A nanobody against a Morganellaceae exopolysaccharide biosynthesis protein

An arginine stands out on the mostly helical site of this target, an exopolysaccharide biosynthesis protein from Morganellaceae, because the starting nanobody meets it with both nonpolar and acidic side chains. Every structure and binding effect here is computed from predicted interfaces, and none is measured.

The target sequence is: MQSYIKYKLHKWARKGSWLSDLLDRMFLRNKKIAIVSDNCWGIRLYKNLNRPYNTPFIGLTIPPDDFLKIISNLEEYLNIELKISDFSNADKFPVAFLSGIRINFIHYKNEEDAIEKWNRRRLRLMSFLNENGIDSIIFKSCHVDSKDDVFVKKFKELDLKRKIFLEKDSIIIKRNGDFPDGLELYEIRLLYYFNFIKLFKYL

The starting nanobody, numbered sequentially rather than by an antibody scheme, is: QVQLVESGGGLVQPRGSLRLSCAASGFTSKTVFTSWYRQAPGKEREMVSTINRSGKFTNYSDSVKGRFTISRDNAKNTVYLHMNSLKPEDTAVYYCNADTDSEDPWGQGTQVTVSS

This is the structural model for those sequences.
């Protein structure tokens, strides 16, 4: 019964994504924006606002514990150059270990593509951090990859001003029981738009 | 498209100094960095230094850190590379490029030659 209502809500939110895109352009066009996500959430915002990517966290995924580690020590990890020697042999997409942090470059053509974009974009995020401080960076995680209550507690306890954890609940979870991937989760942001837009307050 | 023209290269003795200039037609909202690159004979082009639009963030390769200084004058739309304590290893064609998401062609660059 609620499954059908949930399906209709998600369909409505995805079809209404043009409205959320319009609202974003109205409210965010003059805001400083940098997004650090453990998956592909938020990429569309950069395109919608016609802005260059200023974060290396684009088109990739990072495992839960590694994500906590990298965002807890963000500046330190941004100072490390990604090199061909950091990559492992992987069949589906490039996989690197940046000083022990696993990064799955799921939307990248090859290791050279990942290296070029990560290193160019980490300097952009370092520049943003230098100009605006850590409190201006938006950190996002969600229940994809079966994150447990321990992870959620650790993420919420981090001393990071602008963070959102998008939880598994009756509204966000899909009709088939799966949690939306980062792109789908972003597309339905009308369902959590108040919590989304609050992240940008006073930027 | 941003158009960038390099100048200020020349022949200089070791431990000498040069100032390179990168004059721009205009920077856009998509221009994040302006960077100096160099290419020595038989070597790949390498990044030397970078500066953001405000000038507050700078980055240097290890080979030039402490000897080169990047700066900018936004009123003149110009980025400078101040090269001190020059070594024969610094001999290269120096290029200025805007860090955008588009692939702009490289210009001709400016030759810097350090010889005794």
């Amino acid at each position: 019964m609620q499954s059908y209502i949930k399906y209709k809500l998600h369909k409505w939110a995805r079809k209404g994504s043009w409205l959320s895109d319009l609202l974003d352009r109205m409210f965010l066009r003059n805001k400083k924006i940098a997004i650090v996500s453990d998956n592909c959430w938020g990429i569309r915002l950069y395109k919608n606002l016609n802005r260059p990517y200023n974060t290396p966290f684009i088109g990739l995924t990072i495992p839960p514990d590694d994500f906590l580690k990298i965002i807890s020590n963000l500046e330190e990890y941004l100072n490390i150059e990604l090199k061909i020697s950091d990559f492992s042999n992987a069949d589906k997409f490039p996989v690197a270990f940046l000083s022990g942090i696993r990064i799955n470059f799921i939307h990248y053509k090859n290791e050279e593509d990942a290296i070029e974009k990560w290193n160019r974009r980490r300097l952009r995020l370092m520049s943003f951090l230098n100009e605006n401080g850590i409190d201006s960076i938006i950190f996002k995680s969600c229940h994809v990859d079966s994150k447990d209550d321990v992870f959620v507690k650790k993420f919420k306890e981090l001393d990071l001003k602008r963070k959102i954890f998008l939880e598994k609940d009756s509204i966000i979870i899909k009709r088939n029981g799966d949690f939306p991937d980062g792109l789908e989760l972003y597309e339905i942001r009308l369902l959590y738009y108040f919590n989304f837009i609050k992240l940008f307050k006073y930027l | 498209q941003v158009q960038l023209v390099e100048s200020g290269g020349g022949l200089v003795q070791p431990r000498g100094s040069l100032r390179l200039s990168c004059a721009a037609s205009g920077f856009t909202s998509k221009t994040v960095f302006t960077s100096w690159y160099r290419q020595a004979p038989g070597k790949e082009r390498e990044m030397v230094s970078t500066i953001n639009r405000s000038g507050k963030f700078t980055n240097y390769s290890d080979s030039v850190k402490g000897r080169f200084t990047i700066s900018r004058d936004n009123a003149k739309n110009t980025v400078y590379l101040h090269m001190n304590s020059l070594k024969p290893e610094d001999t290269a064609v120096y290029y200025c490029n805007a860090d955008t998401d588009s692939e702009d062609p490289w210009g001709q660059g400016t030759q810097v030659t350090v010889s005794s």

That arginine is the target's R124. The binder's V32 and F33 in CDR1 rest against it, while D99 and D101 in CDR3 form salt bridges with it. In CDR2, F57 lies across the target's M126, S127 and N130, and N52, S54 and K56 make polar contacts with the target's E131. Mutations are always in the binder, and each variant is compared with the baseline, the best design so far.

The variant with R53P and T100R is predicted to bind more tightly than the start. CDR2 position 53 has no lasting target contact with either residue, and CDR3 position 100 only grazes the target's R120 and R124 before and after. Elsewhere, the binder's T50 gains packing against L123, while its K30 and V32 lose their contacts. These shifts do not clearly explain the gain. Both mutations enter the baseline.

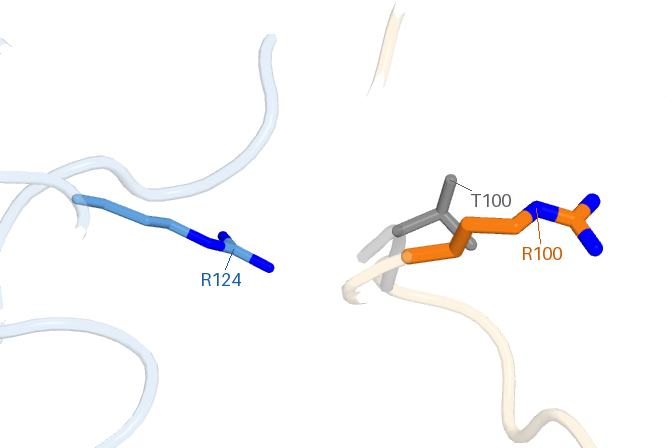
T100R is shown beside the target's R124, with the old side chain in gray, the new one in orange and the target in blue. Dashes in these pictures mark polar contacts in a single prediction; the discussion ignores those that don't recur across predictions.

F57H with N59M, both in CDR2, is expected to give a far weaker binder. The model cannot place this variant reliably, so only the old contacts offer clues. Histidine is smaller and more polar than the phenylalanine that covers the target's M126, S127 and N130, and methionine replaces an asparagine lying against L123. Either could be at fault, and the baseline stands.

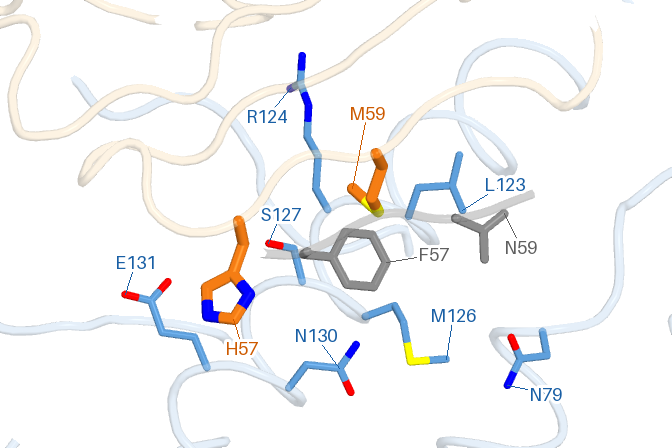
F57H and N59M are shown with the target's N79, L123, R124, M126, S127, N130 and E131.

Combining F33W and D101Y is predicted to impair binding severely, and leaves the pose uncertain. In the baseline, F33 rests on the target's R124 and S127, while D101 touches P52 and pairs with the charge of R124. Tryptophan adds bulk and tyrosine removes the negative charge, so both partners of this arginine change at once. Neither mutation is kept.

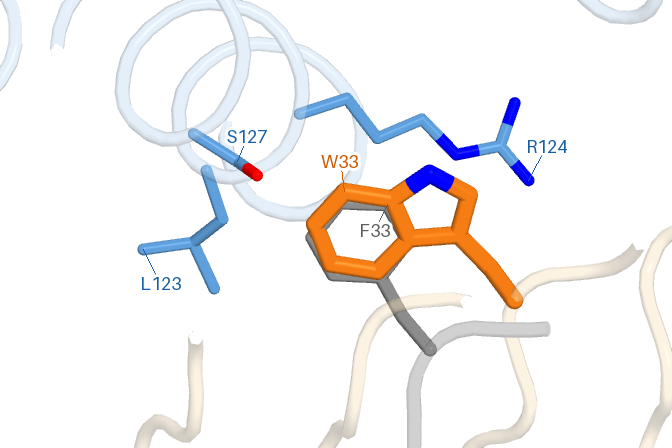
F33W is shown with the target's L123, R124 and S127.

The N52D and D101S variant underperforms badly in silico and is set aside, with no dependable pose. The binder's N52 hydrogen-bonds to the target's S127. Aspartate keeps the shape but loses the amide donor, and may put a negative charge near the target's E131. Serine at 101 cannot form the salt bridge to R124.

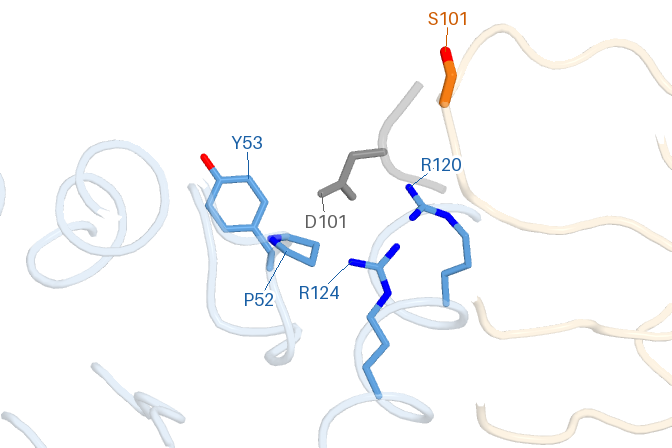
D101S, overlaid on the baseline pose, is shown with the target's P52, Y53, R120 and R124.

With F33P and D101E, the nanobody is predicted to bind much more weakly, and its placement is unresolved. Proline removes the ring lying on the target's R124 and S127 and constrains the CDR1 backbone. Glutamate keeps the charge at 101 but reaches farther. Retaining an acid is not enough in this pair, although the proline alone could be responsible. The baseline is unchanged.

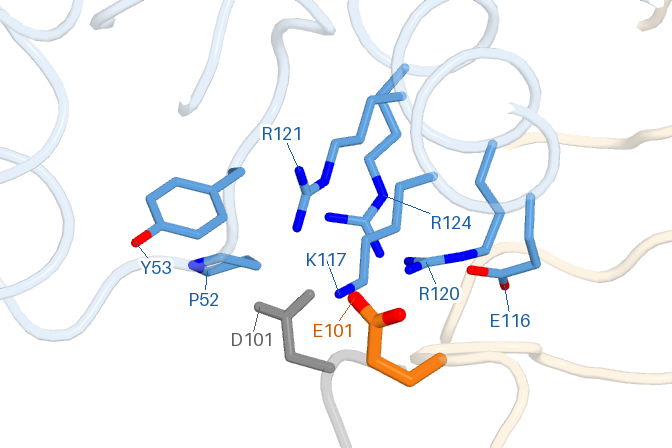
D101E, overlaid on the baseline pose, is shown with the target's P52, Y53, E116, K117, R120, R121 and R124.

T50E together with F57G is expected to be a much weaker binder and is dropped. No trustworthy pose emerges. Glutamate brings a charge to where the binder's T50 meets the target's nonpolar L123, and glycine removes the side chain covering M126. Both plausibly cost hydrophobic packing.

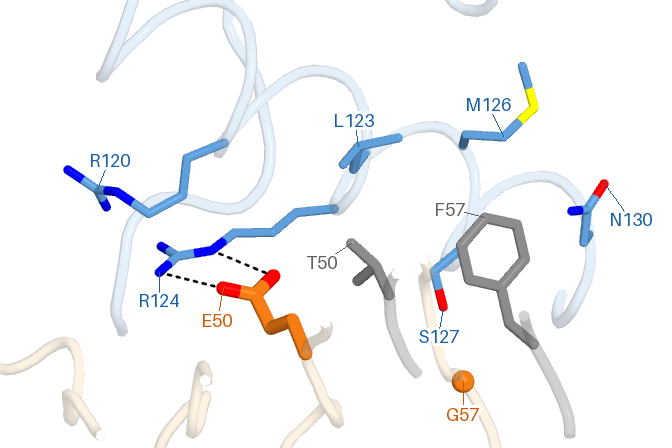
F57G and T50E are shown with the target's R120, L123, R124, M126, S127 and N130.

Pairing F57Y with R100G causes a large predicted loss of binding, again without a settled pose. Tyrosine adds only a hydroxyl to the ring on the target's M126, S127 and N130, so that fit may be exacting. Alternatively, although R100 hardly meets the target, glycine there may loosen the loop between the binder's D99 and D101. Neither is carried forward.

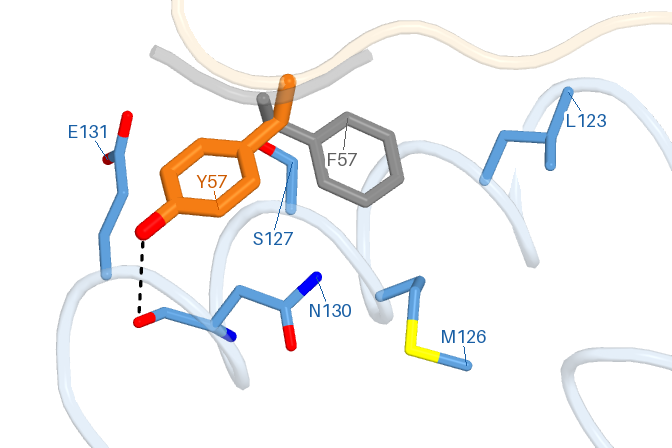
F57Y is shown with the target's L123, M126, S127, N130 and E131.

The F33Y and F57E variant underperforms the baseline by a wide margin in silico and cannot be positioned with confidence. Position 33 gains a hydroxyl near the target's R124 and S127. Position 57 trades its ring for an acid, which seems a poor match for the target's nonpolar M126 and nearby E131. Both phenylalanines stay.

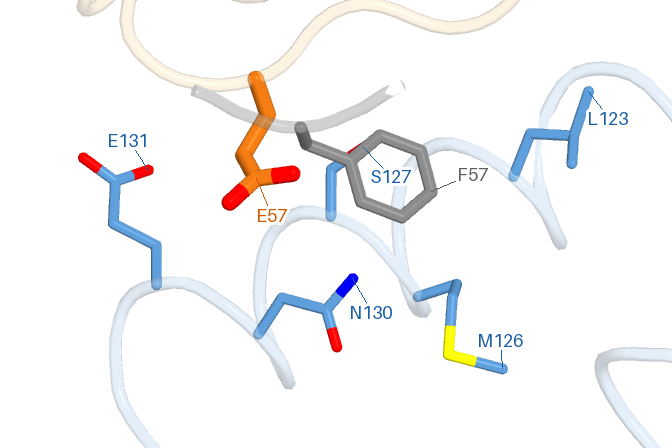
F57E is shown with the target's L123, M126, S127, N130 and E131.

D99H with D101S is predicted to impair binding greatly and is discarded. Its pose is undetermined, but in the baseline D99 forms salt bridges with the target's R120 and R124, and D101 with R124. Removing both acids probably leaves these arginines without their charge partners.

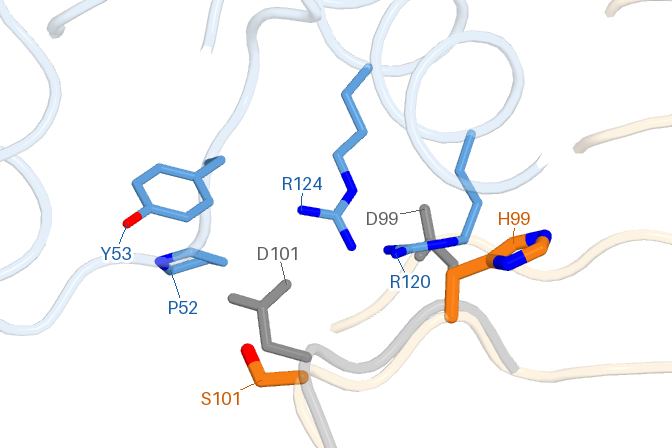
D99H and D101S, overlaid on the baseline pose, are shown with the target's P52, Y53, R120 and R124.

A variant carrying F57L and D101L is expected to be far weaker, with no credible placement. Leucine keeps position 57 hydrophobic but lacks the flat ring that spans the target's M126, S127 and N130. At 101 it offers R124 no charge. The two effects cannot be separated, and the baseline holds.

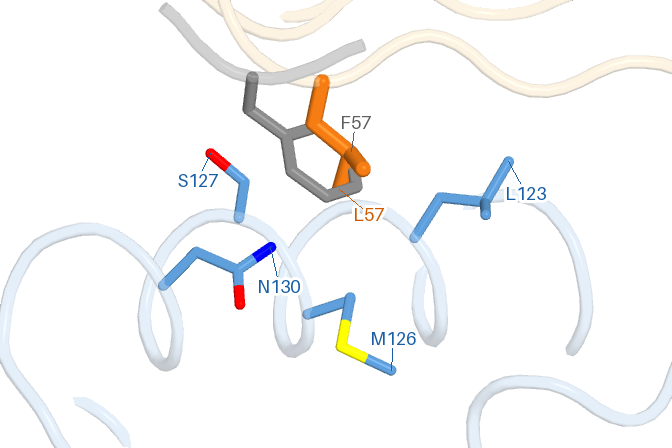
F57L is shown with the target's L123, M126, S127 and N130.

K30S and K56S together are predicted to improve binding. CDR1 position 30 has no persistent contact either way. In this baseline, K56 in CDR2 merely brushes the target's N130, whereas serine hydrogen-bonds to E131. The binder's N59 also gains a hydrogen bond to the target's N79, and the backbone of framework residue M47 gains one to E81. A short donor may suit this edge better than a flexible lysine, though the credit belongs to the pair. This variant becomes the baseline.

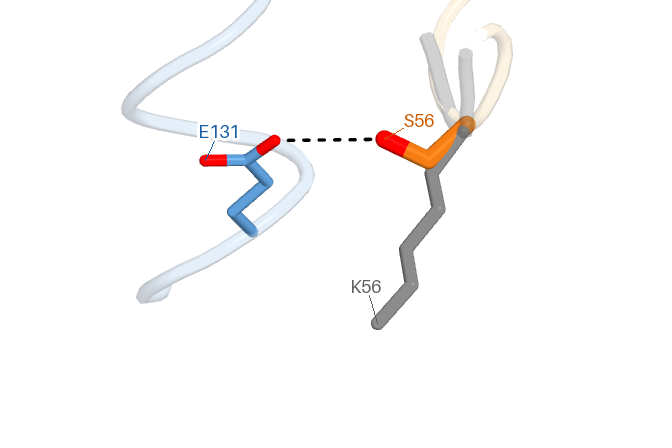
K56S is shown with the target's E131.

T31I and F33L, both in CDR1, leave predicted binding about the same. Position 31 makes no regular contact before or after. Leucine at 33 keeps the packing on the target's R124 and exchanges S127 for L123, suggesting that an aromatic ring is not essential here. The binder's V32 regains R124 and S54 hydrogen-bonds to E131, but the bonds from M47 and N59 disappear. These changes may cancel out, and the baseline is retained.

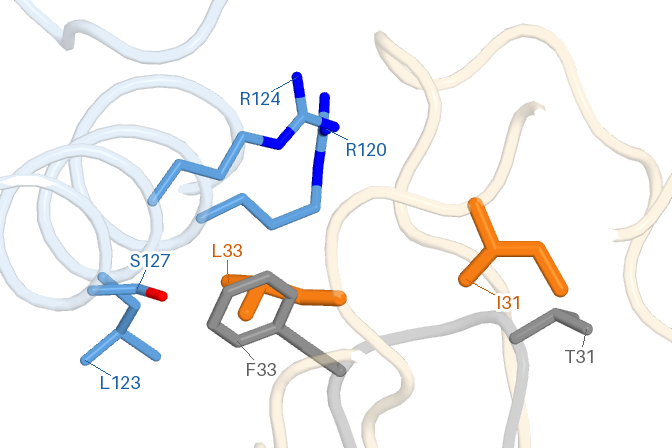
F33L and T31I are shown with the target's R120, L123, R124 and S127.

The S54N and N97Q variant is predicted to bind more weakly. In CDR2, position 54 loses its faint contact with the target's E131, and S56 loses its hydrogen bond. In CDR3, the longer glutamine just reaches the target's E116. The binder's D104 gains a salt bridge to R120 but also comes close to the like-charged E116. That repulsion and the lost bond may outweigh the new bridge. Neither mutation is adopted.

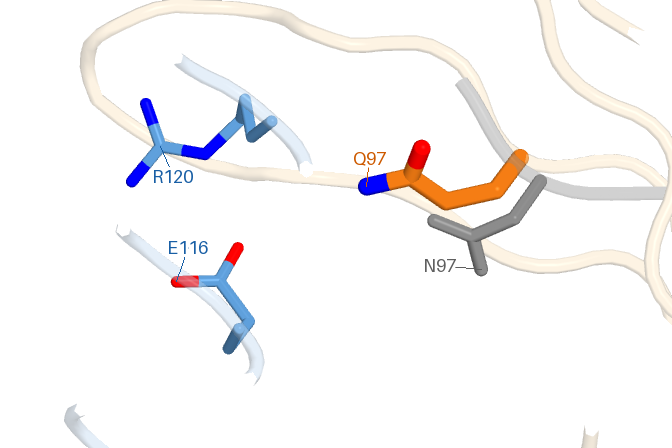
N97Q is shown with the target's E116 and R120.

S29F with D104T outperforms the baseline in silico. CDR1 position 29 has no consistent target contact with either side chain. Threonine at 104 lightly touches the target's E116 and R120, where aspartate made no stable contact, and the backbone of the binder's D101 gains a hydrogen bond to R120. Removing a negative charge near E116 may let CDR3 settle closer, although S29F could contribute indirectly. Both join the baseline.

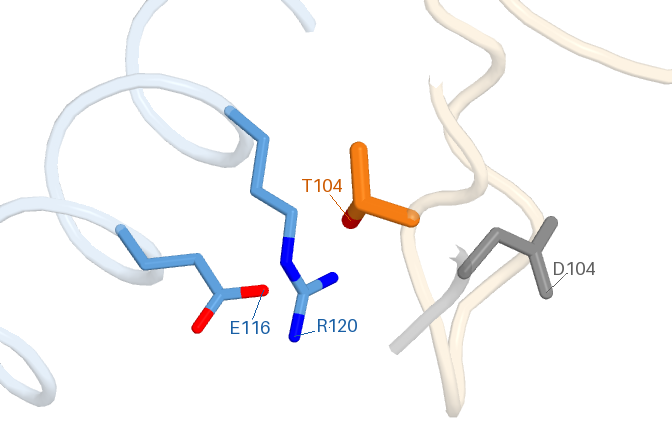
D104T is shown with the target's E116 and R120, with the previous binder overlaid on the new pose.

Adding T31I and N59F is expected to give a weaker binder. Position 31 again makes no lasting contact. Phenylalanine at 59 keeps the packing on the target's L123 and adds M126, but cannot make the hydrogen bond to N79. The backbone bond from the binder's D101 to R120 is lost too. Extra hydrophobic contact apparently does not repay these losses, though T31I may share the cost. The baseline stays.

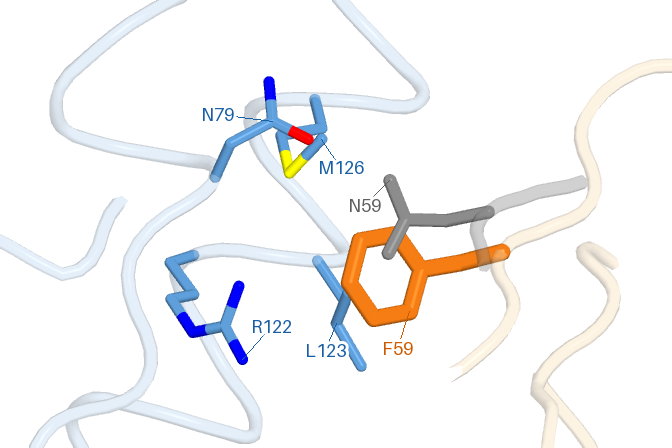
N59F is shown with the target's N79, R122, L123 and M126.

The best design overall carries S29F, K30S, R53P, K56S, T100R and D104T. It is predicted to bind far more tightly than the start, with a confidently modelled interface.

Its sequence is: QVQLVESGGGLVQPRGSLRLSCAASGFTFSTVFTSWYRQAPGKEREMVSTINPSGSFTNYSDSVKGRFTISRDNAKNTVYLHMNSLKPEDTAVYYCNADRDSETPWGQGTQVTVSS

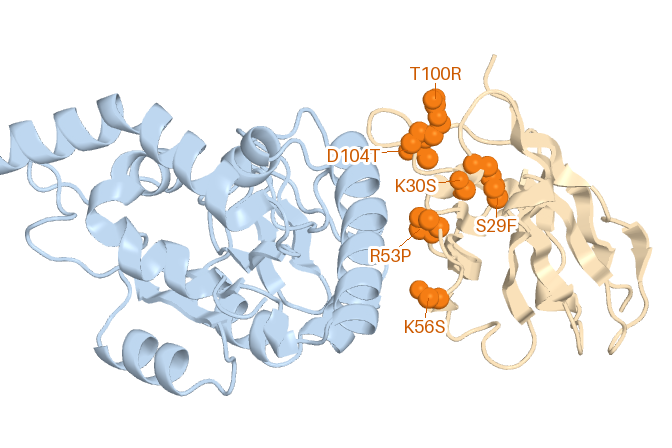
The whole final complex shows the target in pale blue, the binder in pale orange and the side chains that differ from the start as orange spheres.

The predictions favor a binder that meets the target's R120 and R124 with aspartates at 99 and 101 and covers M126, S127 and N130 with phenylalanine at 57. Every variant altering those positions is predicted to be far weaker, though each carries a second mutation. Position 33 appears to want a nonpolar side chain against R124, either phenylalanine or leucine, and T50 and M47 supply packing on L123. Around this core, the predictions favor small, neutral polar residues: N52 for the target's S127 and E131, S56 for E131, N59 for N79, and T104 near E116. They argue against stripping the acids at 99 and 101, replacing the ring at 57, bringing negative charge toward the target's E116 or E131, and trading the hydrogen bond at 59 for hydrophobic bulk.